Researcher: A methionine two places from the end of the chain stands out in this site on the target, a YHS domain-containing protein from a Chloroflexota bacterium.

The target sequence is: MEHQHQHDQAAHASNEHIDPVCGMTVVEGREAARAEHNGDTYYFCGKGCQVAFNKNPEKFLKEGPSMQM

The starting nanobody, numbered sequentially along its chain, is: QVQLVETGGGLVQPGGSLRLSCAASGFTVANYNHGWARQVPGKGLEWVSYINDDDDTLYQSSVKGRFTISRDNAKSTVYLQMNSLKPEDTAVYYCARLTFEYDDDGNLVPRYYWGQGTQVTVSS

The two are predicted to dock like this:
């Protein structure tokens, strides 16, 4: 346990981000779209996720991404 | 009718390869975003790979370099080539189409159209 240092969001490479709408991992520079909200940058796998996020960012930040089946 | 049908799963030894196919009907494959997700026994569903309508691709870090998503628009098929398979890749793999629709509260949300899944088992 001790040698495996904590793995907060830094355990993803520092350039990897979770799309807040769909939950897909997105690499900075390879993303389809970006948005700014309250001083934070968010990265998206597609333009549609960006549009959805921008219409109600707090919904997705509160609820997290969904993969409905 | 939108339909997605996965094939190509099976039993394979560690280090082996499989190619999954996702035959799509009822829509134009080139115009939509597609992905592969998997459900490991006892765990939730997780994204594996994604291809957008511009053919840009994304991969979960654990499969990057081993898996390749692609599509053949003429055959209306999305593929997942899986190489260097490991026991932890054992899962039911689902093909998905992603679209966006308004929910009852007026929010724009993702909607997924899923296939029935195909079992991949990696075992020595």
């Amino acid at each position: 346990m001790e040698h495996q240092h904590q793995h907060d969001q830094a355990a993803h490479a520092s350039n990897e981000h979770i799309d807040p709408v769909c939950g897909m991992t997105v690499v900075e520079g390879r993303e389809a779209a970006r948005a700014e909200h309250n001083g934070d940058t968010y990265y998206f796998c597609g333009k549609g996720c960006q549009v959805a996020f921008n219409k109600n960012p707090e919904k997705f930040l509160k609820e997290g991404p969904s993969m409905q089946m | 009718q939108v339909q997605l049908v996965e094939t190509g799963g099976g039993l394979v030894q560690p280090g082996g390869s499989l190619r999954l196919s996702c035959a799509a009907s009822g829509f134009t494959v080139a115009n939509y975003n597609h992905g592969w997700a998997r459900q490991v026994p006892g765990k939730g569903l997780e994204w594996v790979s994604y291809i957008n309508d511009d053919d840009d691709t994304l991969y979960q870090s654990s499969v990057k370099g081993r898996f390749t998503i692609s599509r053949d628009n003429a055959k209306s098929t999305v593929y997942l080539q899986m190489n260097s398979l490991k026991p932890e890749d054992t899962a039911v793999y689902y093909c998905a189409r992603l679209t966006f629709e308004y929910d009852d509260d007026g929010n724009l949300v993702p909607r997924y159209y899923w296939g029935q899944g195909t079992q991949v088992t990696v075992s020595s």

How does it meet that methionine?

Modeller: Every structure here, and every gain, loss or lack of change, is computed rather than measured. Target Met67 lies against the binder's Leu45, Trp47, Tyr112 and Trp114. The binder's Tyr50 and Leu58 cover target Met24 and Cys45, while CDR3 runs along the target's helical stretch from Gly48 to Lys59.

Researcher: What happens in the first round, with p.Tyr50Asn/p.Asn107Ile/p.Pro110Leu?

Modeller: The design is far less likely to bind than the start, by the model. The mutations remove a CDR2 ring from target Met24 and Cys45, a CDR3 amide that hydrogen-bonds to target Asn56, and a CDR3 proline resting on target Val21. No reliable pose emerges, so the damage cannot be apportioned.

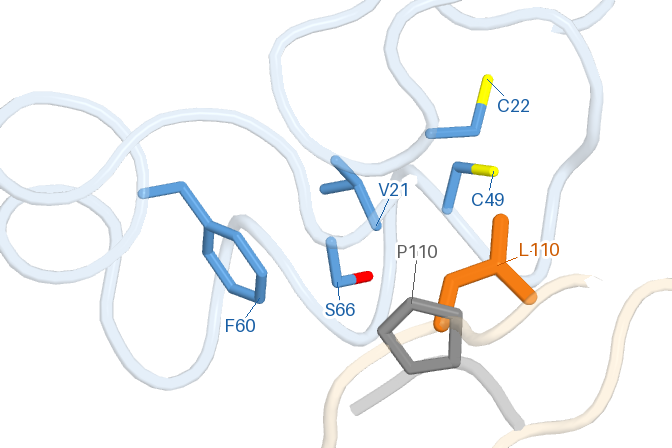
The p.Pro110Leu site, with the old side chain gray, the new one orange, and target residues including Val21 and Phe60 blue. Throughout, dashed lines are the polar contacts of just the one model drawn; some don't hold up in repeat predictions, and the text doesn't count them.

Researcher: And p.Asp56Glu/p.Asn107Asp/p.Arg111Ser?

Modeller: The model finds this more likely to bind, and all three mutations enter the running best. In CDR2, Glu56 just reaches target Ala32, where aspartate has no lasting contact. In CDR3, Asp107 keeps the hydrogen bond to target Asn56 and lies against it and target Lys59, while neither residue at 111 engages steadily. An acid beside that lysine plausibly helps, but its share is not isolated.

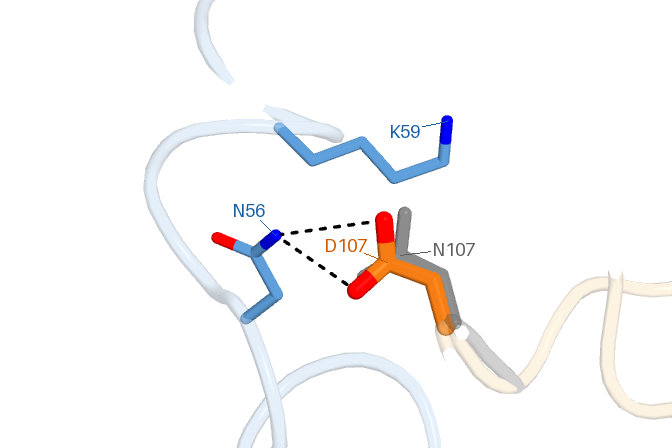
The p.Asn107Asp site with target Asn56 and Lys59.

Researcher: What does p.Asn33Asp do in CDR1?

Modeller: It raises the predicted likelihood of binding and is carried forward. Asparagine has no stable partner, whereas aspartate grazes target Gly46. Target Arg30 also gains a hydrogen bond from the binder's Thr57 backbone and contact with its Leu58, so the benefit may be indirect.

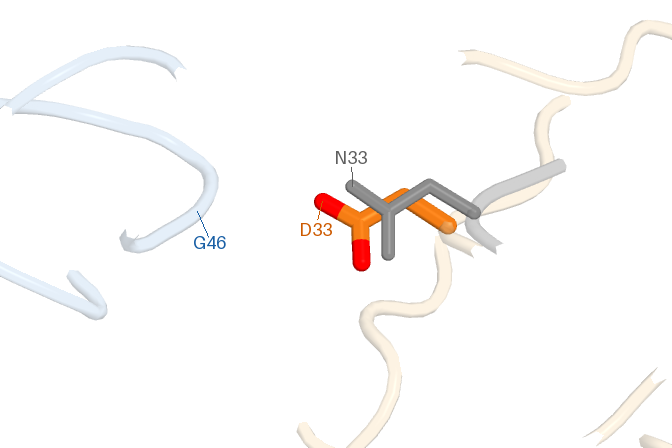
The p.Asn33Asp site with target Gly46.

Researcher: How about p.Tyr59Phe/p.Leu108Trp/p.Tyr112Ser?

Modeller: Binding becomes much less likely in the model. In CDR2, position 59 loses its faint touch on target Met24. In CDR3, Trp108 keeps target Ala52 and Lys55 but gives up Val51. Ser112 loses tyrosine's hydrogen bond to the target Ser66 backbone and only skims target Met67. Any of these could contribute.

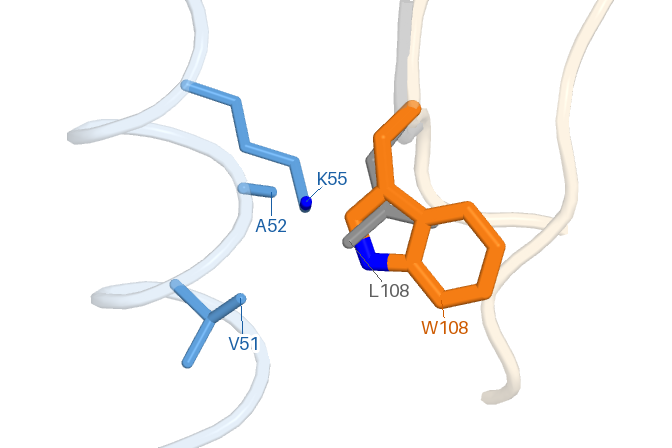
The p.Leu108Trp site with target Val51, Ala52 and Lys55.

Researcher: What about p.Tyr112Asn alone?

Modeller: By the model, it is far less likely to bind than the running best. Tyrosine lies against target Ser66 and Met67 and bonds to the backbone there, whereas asparagine merely brushes target Met67 and Gln68. New hydrogen bonds from the binder's Tyr50 and Trp114 do not compensate. The target's tail seems to need tyrosine's reach and broad surface, which a short polar side chain lacks.

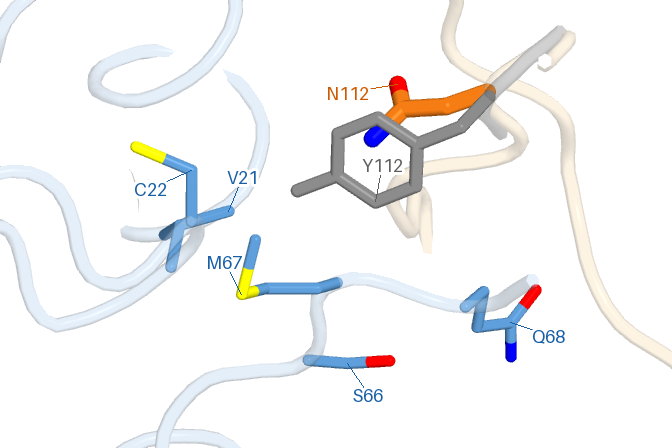
The p.Tyr112Asn site with target Ser66, Met67 and Gln68.

Researcher: How does p.Thr57Tyr fare in CDR2?

Modeller: Its predicted chance of binding is about the same, so threonine stays. Both residues hydrogen-bond to target Arg30 through their own backbone, which may explain why the side chain matters little.

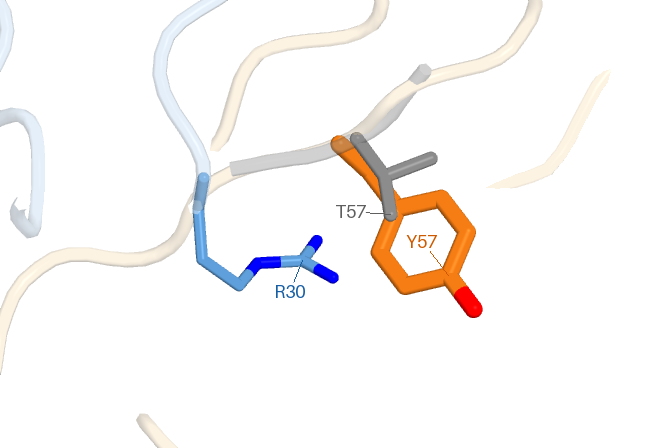
The p.Thr57Tyr site with target Arg30.

Researcher: And p.Asn52Ile, in the same loop?

Modeller: The model rates it less likely to bind. Both side chains lightly touch target Ala32 and Cys45, though the binder's Leu58 now loses target Arg30. The local contacts do not explain the drop; perhaps a branched, nonpolar group fits less well than a small amide.

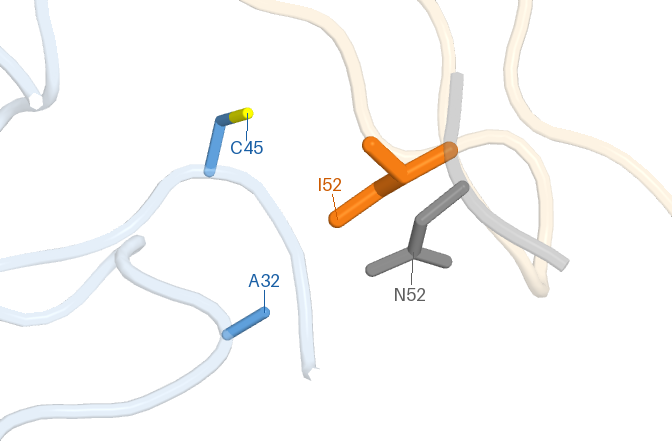
The p.Asn52Ile site with target Ala32 and Cys45.

Researcher: What does p.Asn52Tyr give?

Modeller: A design far less likely to bind, by the model. Tyrosine turns asparagine's light touch into packing against target Ala32, Cys45 and Gly46, with a hydrogen bond to the Cys45 backbone. Yet the binder's Tyr50 loses target Cys45, its Leu58 loses target Arg30, and its Val109 loses target Lys59. The ring appears to win its contacts by displacing others.

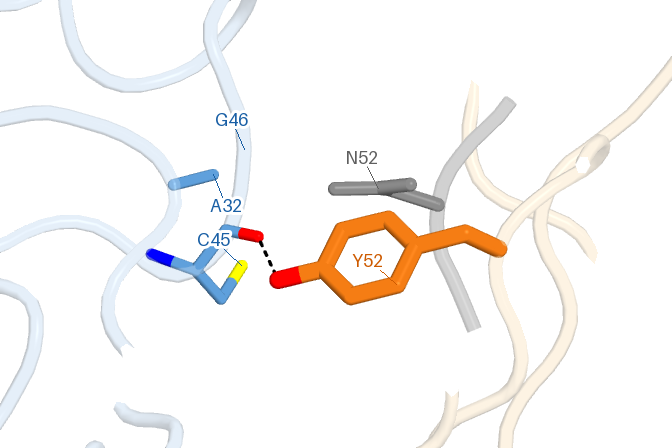
The p.Asn52Tyr site with target Ala32, Cys45 and Gly46.

Researcher: Over in CDR3, what about p.Val109Phe?

Modeller: Predicted binding becomes less likely. Valine rests against target Lys59, while phenylalanine only grazes that lysine and target Phe60. The binder's Asp107 also stops packing against the lysine, and its Leu58 leaves target Arg30. The ring may be too bulky for the loop to settle.

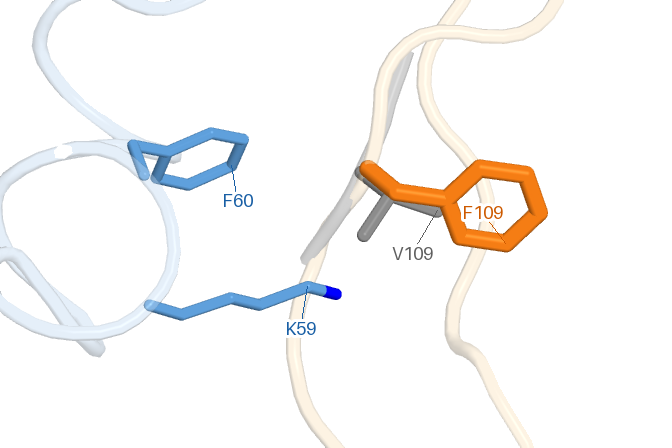
The p.Val109Phe site with target Lys59 and Phe60.

Researcher: How does p.Tyr50Asn behave by itself?

Modeller: It leaves the design much less likely to bind, according to the model. Tyrosine covers target Met24 and Cys45, but asparagine scarcely reaches the cysteine. The binder's Trp47, Thr57 and Leu58 also lose target Gly23, Arg30 and Met24, respectively. Aromatic rings pair well with sulfur-containing side chains, and this one probably supports its neighbours too.

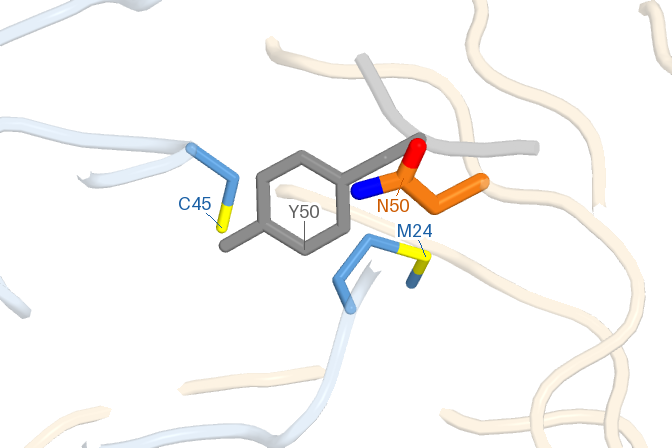
The p.Tyr50Asn site with target Met24 and Cys45.

Researcher: What comes of p.Asp33Glu/p.Leu58Tyr/p.Val109Ile?

Modeller: The modelled likelihood of binding hardly moves, and the running best stands. Glu33 brushes target Lys47 as well as Gly46, and Ile109 adds target Phe60. Tyr58 keeps target Met24 and Cys45 but trades packing against target Val26 and Arg30 for hydrogen bonds to the target backbone at Arg30 and Ala32. The framework gains polar links to target Glu16, while the binder's Thr57 and Tyr112 lose their hydrogen bonds. Gains and losses may cancel.

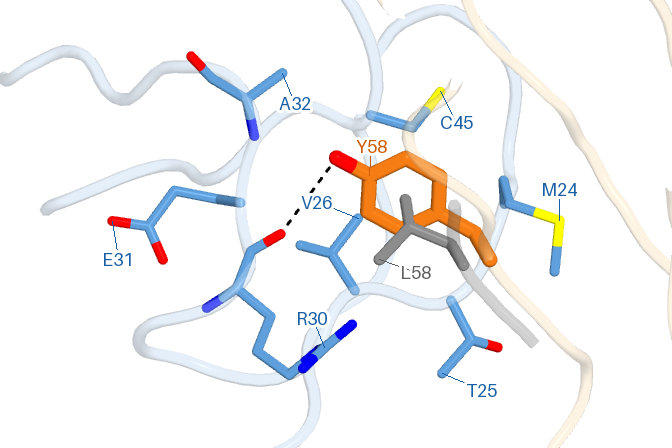
The p.Leu58Tyr site with target Met24, Val26, Arg30, Ala32 and Cys45.

Researcher: And the round with p.Tyr50Ile/p.Asn52Tyr/p.Leu108Ile?

Modeller: That design is far less likely to bind in the model. Ile50 holds target Met24 but loses Cys45, whose backbone now bonds to the binder's Tyr52. Ile108 loses target Val51, and the binder's Asp107 loses a salt bridge to target Lys59. Tyrosine at 52 is already costly alone, so the isoleucines cannot be judged separately.

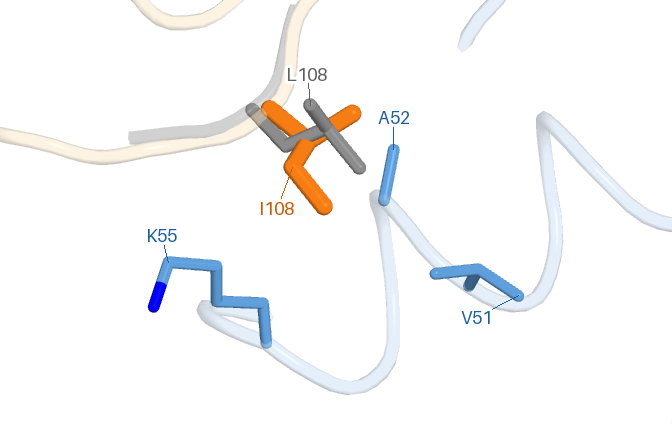
The p.Leu108Ile site with target Val51, Ala52 and Lys55.

Researcher: What about p.Tyr50Pro/p.Tyr102His/p.Tyr112Val?

Modeller: The predicted chance of binding falls sharply. There is no dependable pose from which to read new contacts. The binder's Tyr102, in CDR3, only skims target Lys55 in the running best, but the other two tyrosines cover target Met24 and Met67. Losing those rings is a plausible cause, and proline may also distort the backbone.

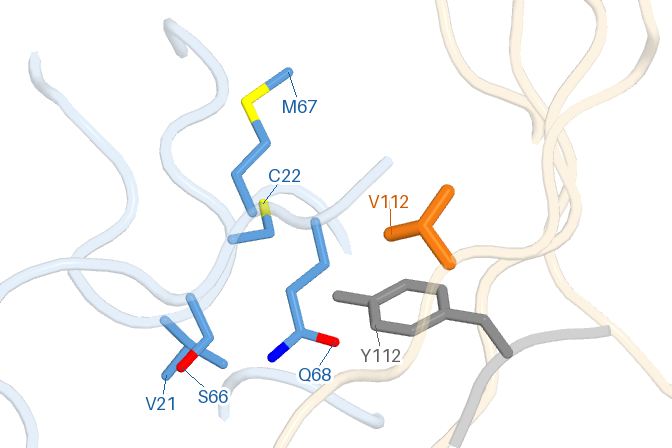
The p.Tyr112Val site with target Ser66, Met67 and Gln68.

Researcher: How does p.Tyr50Val/p.Asp107Asn/p.Tyr112Leu compare?

Modeller: The model makes it much less likely to bind than the running best. Val50 retains only a faint touch on target Met24. Leu112 skims the target's tail without the hydrogen bond to Ser66. Asn107 still bonds to target Asn56, but the salt bridges from binder positions 103 and 107 to target Lys59 are gone. Hydrophobicity alone seems not to replace the tyrosines, though the lost charge clouds that reading.

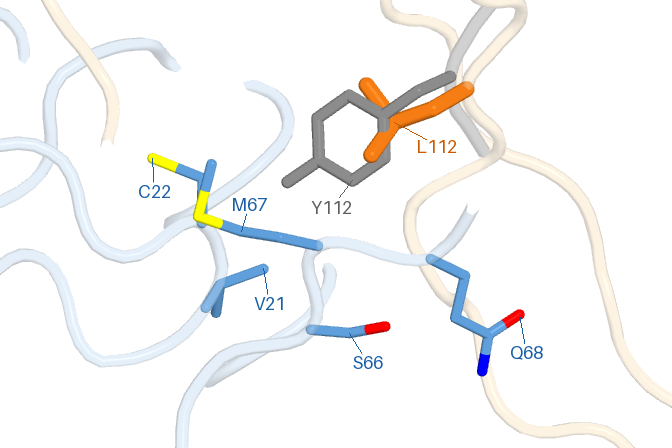
The p.Tyr112Leu site with target Ser66, Met67 and Gln68.

Researcher: What follows from p.Tyr50Phe/p.Asp103Trp/p.Asp107Thr?

Modeller: Binding is far less likely, by the model. Phe50 preserves the packing against target Met24 and Cys45, and Thr107 keeps the hydrogen bond to target Asn56. However, Trp103 finds no lasting partner, and both CDR3 salt bridges to target Lys59 disappear. That points toward the acids, although a role for the missing tyrosine hydroxyl cannot be excluded.

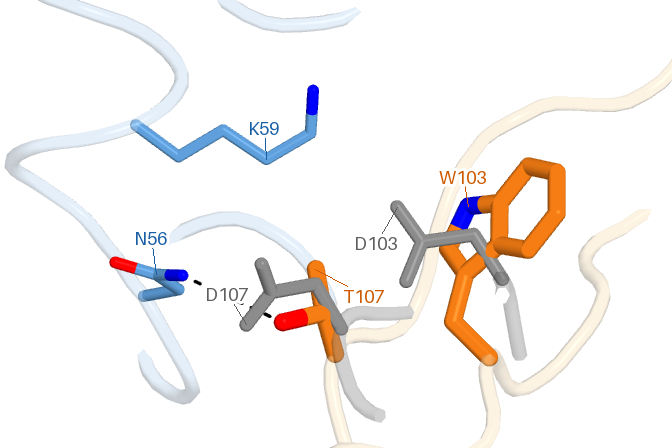
The p.Asp103Trp/p.Asp107Thr sites with target Asn56 and Lys59.

Researcher: And p.Thr57Gln?

Modeller: The model finds it about as likely to bind, and it is not adopted. The backbone hydrogen bond to target Arg30 goes, as does the binder's Leu58 contact with that arginine. This suggests that contact with target Arg30 is dispensable.

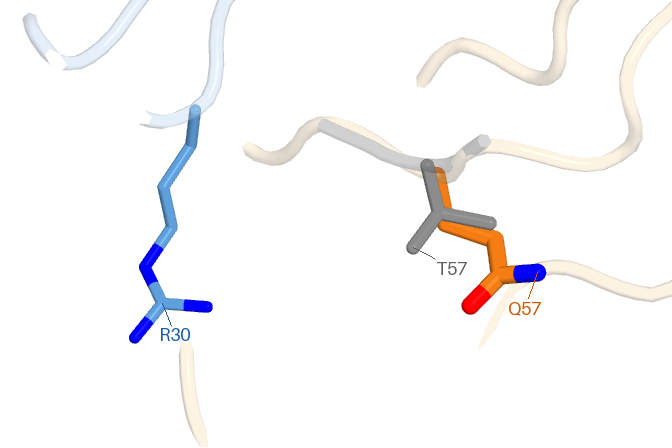
The p.Thr57Gln site with target Arg30.

Researcher: What does p.Leu58Phe do?

Modeller: It makes binding more likely in the model and joins the running best. Like leucine, phenylalanine sits against target Met24, Val26 and Cys45, though binder positions 57 and 58 both release target Arg30. The binder's Glu56 settles onto target Ala32, and its Ser61 hydrogen-bonds to target Glu16. A flat, nonpolar ring may suit this sulfur-rich patch better than leucine does.

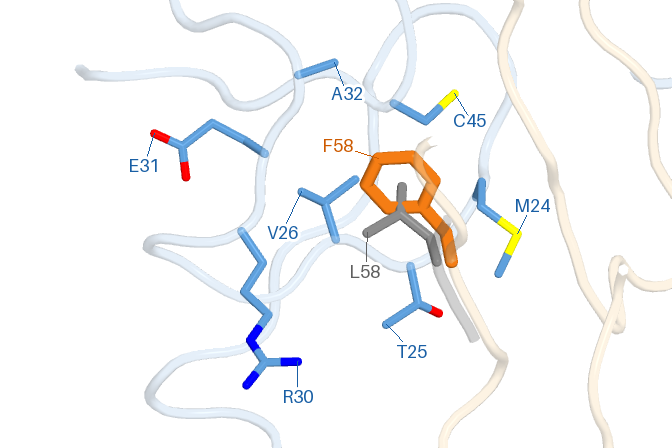
The p.Leu58Phe site with target Met24, Val26, Arg30 and Cys45.

Researcher: Which design is best overall?

Modeller: The one carrying p.Asn33Asp/p.Asp56Glu/p.Leu58Phe/p.Asn107Asp/p.Arg111Ser. By the model it is far more likely to bind than the start, and its interface is predicted with confidence.

Its sequence is: QVQLVETGGGLVQPGGSLRLSCAASGFTVANYDHGWARQVPGKGLEWVSYINDDDETFYQSSVKGRFTISRDNAKSTVYLQMNSLKPEDTAVYYCARLTFEYDDDGDLVPSYYWGQGTQVTVSS

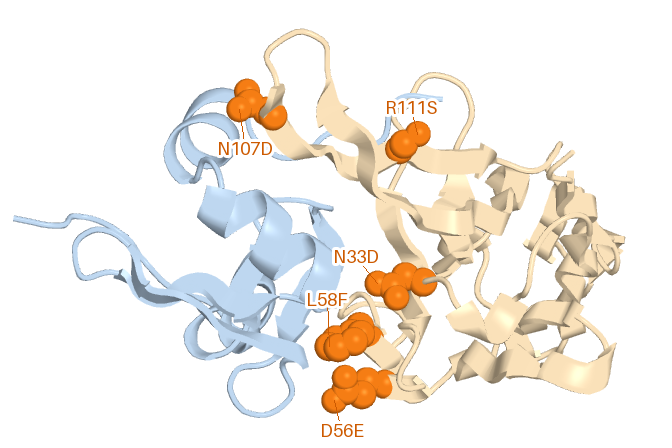
The whole final complex, with the target pale blue, the binder pale orange, and side chains that differ from the start as orange spheres.

Researcher: What does this target want from a binder?

Modeller: The predictions favor aromatic cover for its sulfur-containing residues. The binder's Tyr50 and Phe58 lie over target Met24 and Cys45. Its Trp47, Tyr112 and Trp114 gather around target Met67, each also hydrogen-bonding to the target backbone. Nonpolar CDR3 residues complete the surface, with Phe100 and Pro110 on target Val21, and Leu108 on target Ala52 and Lys55, though none of these three is tested alone.

They also favor acidic loops. The binder's Asp103 and Asp107 pair with target Lys59, its Asp54 pairs with target Lys47, and aspartate is preferred over asparagine at binder position 33. Binder position 57 tolerates quite different side chains.

They argue against shrinking the binder's Tyr50 or Tyr112, replacing its Asn52 with something greasy or bulky, or putting phenylalanine at its position 109. Less certainly, they also warn against removing the acids around target Lys59.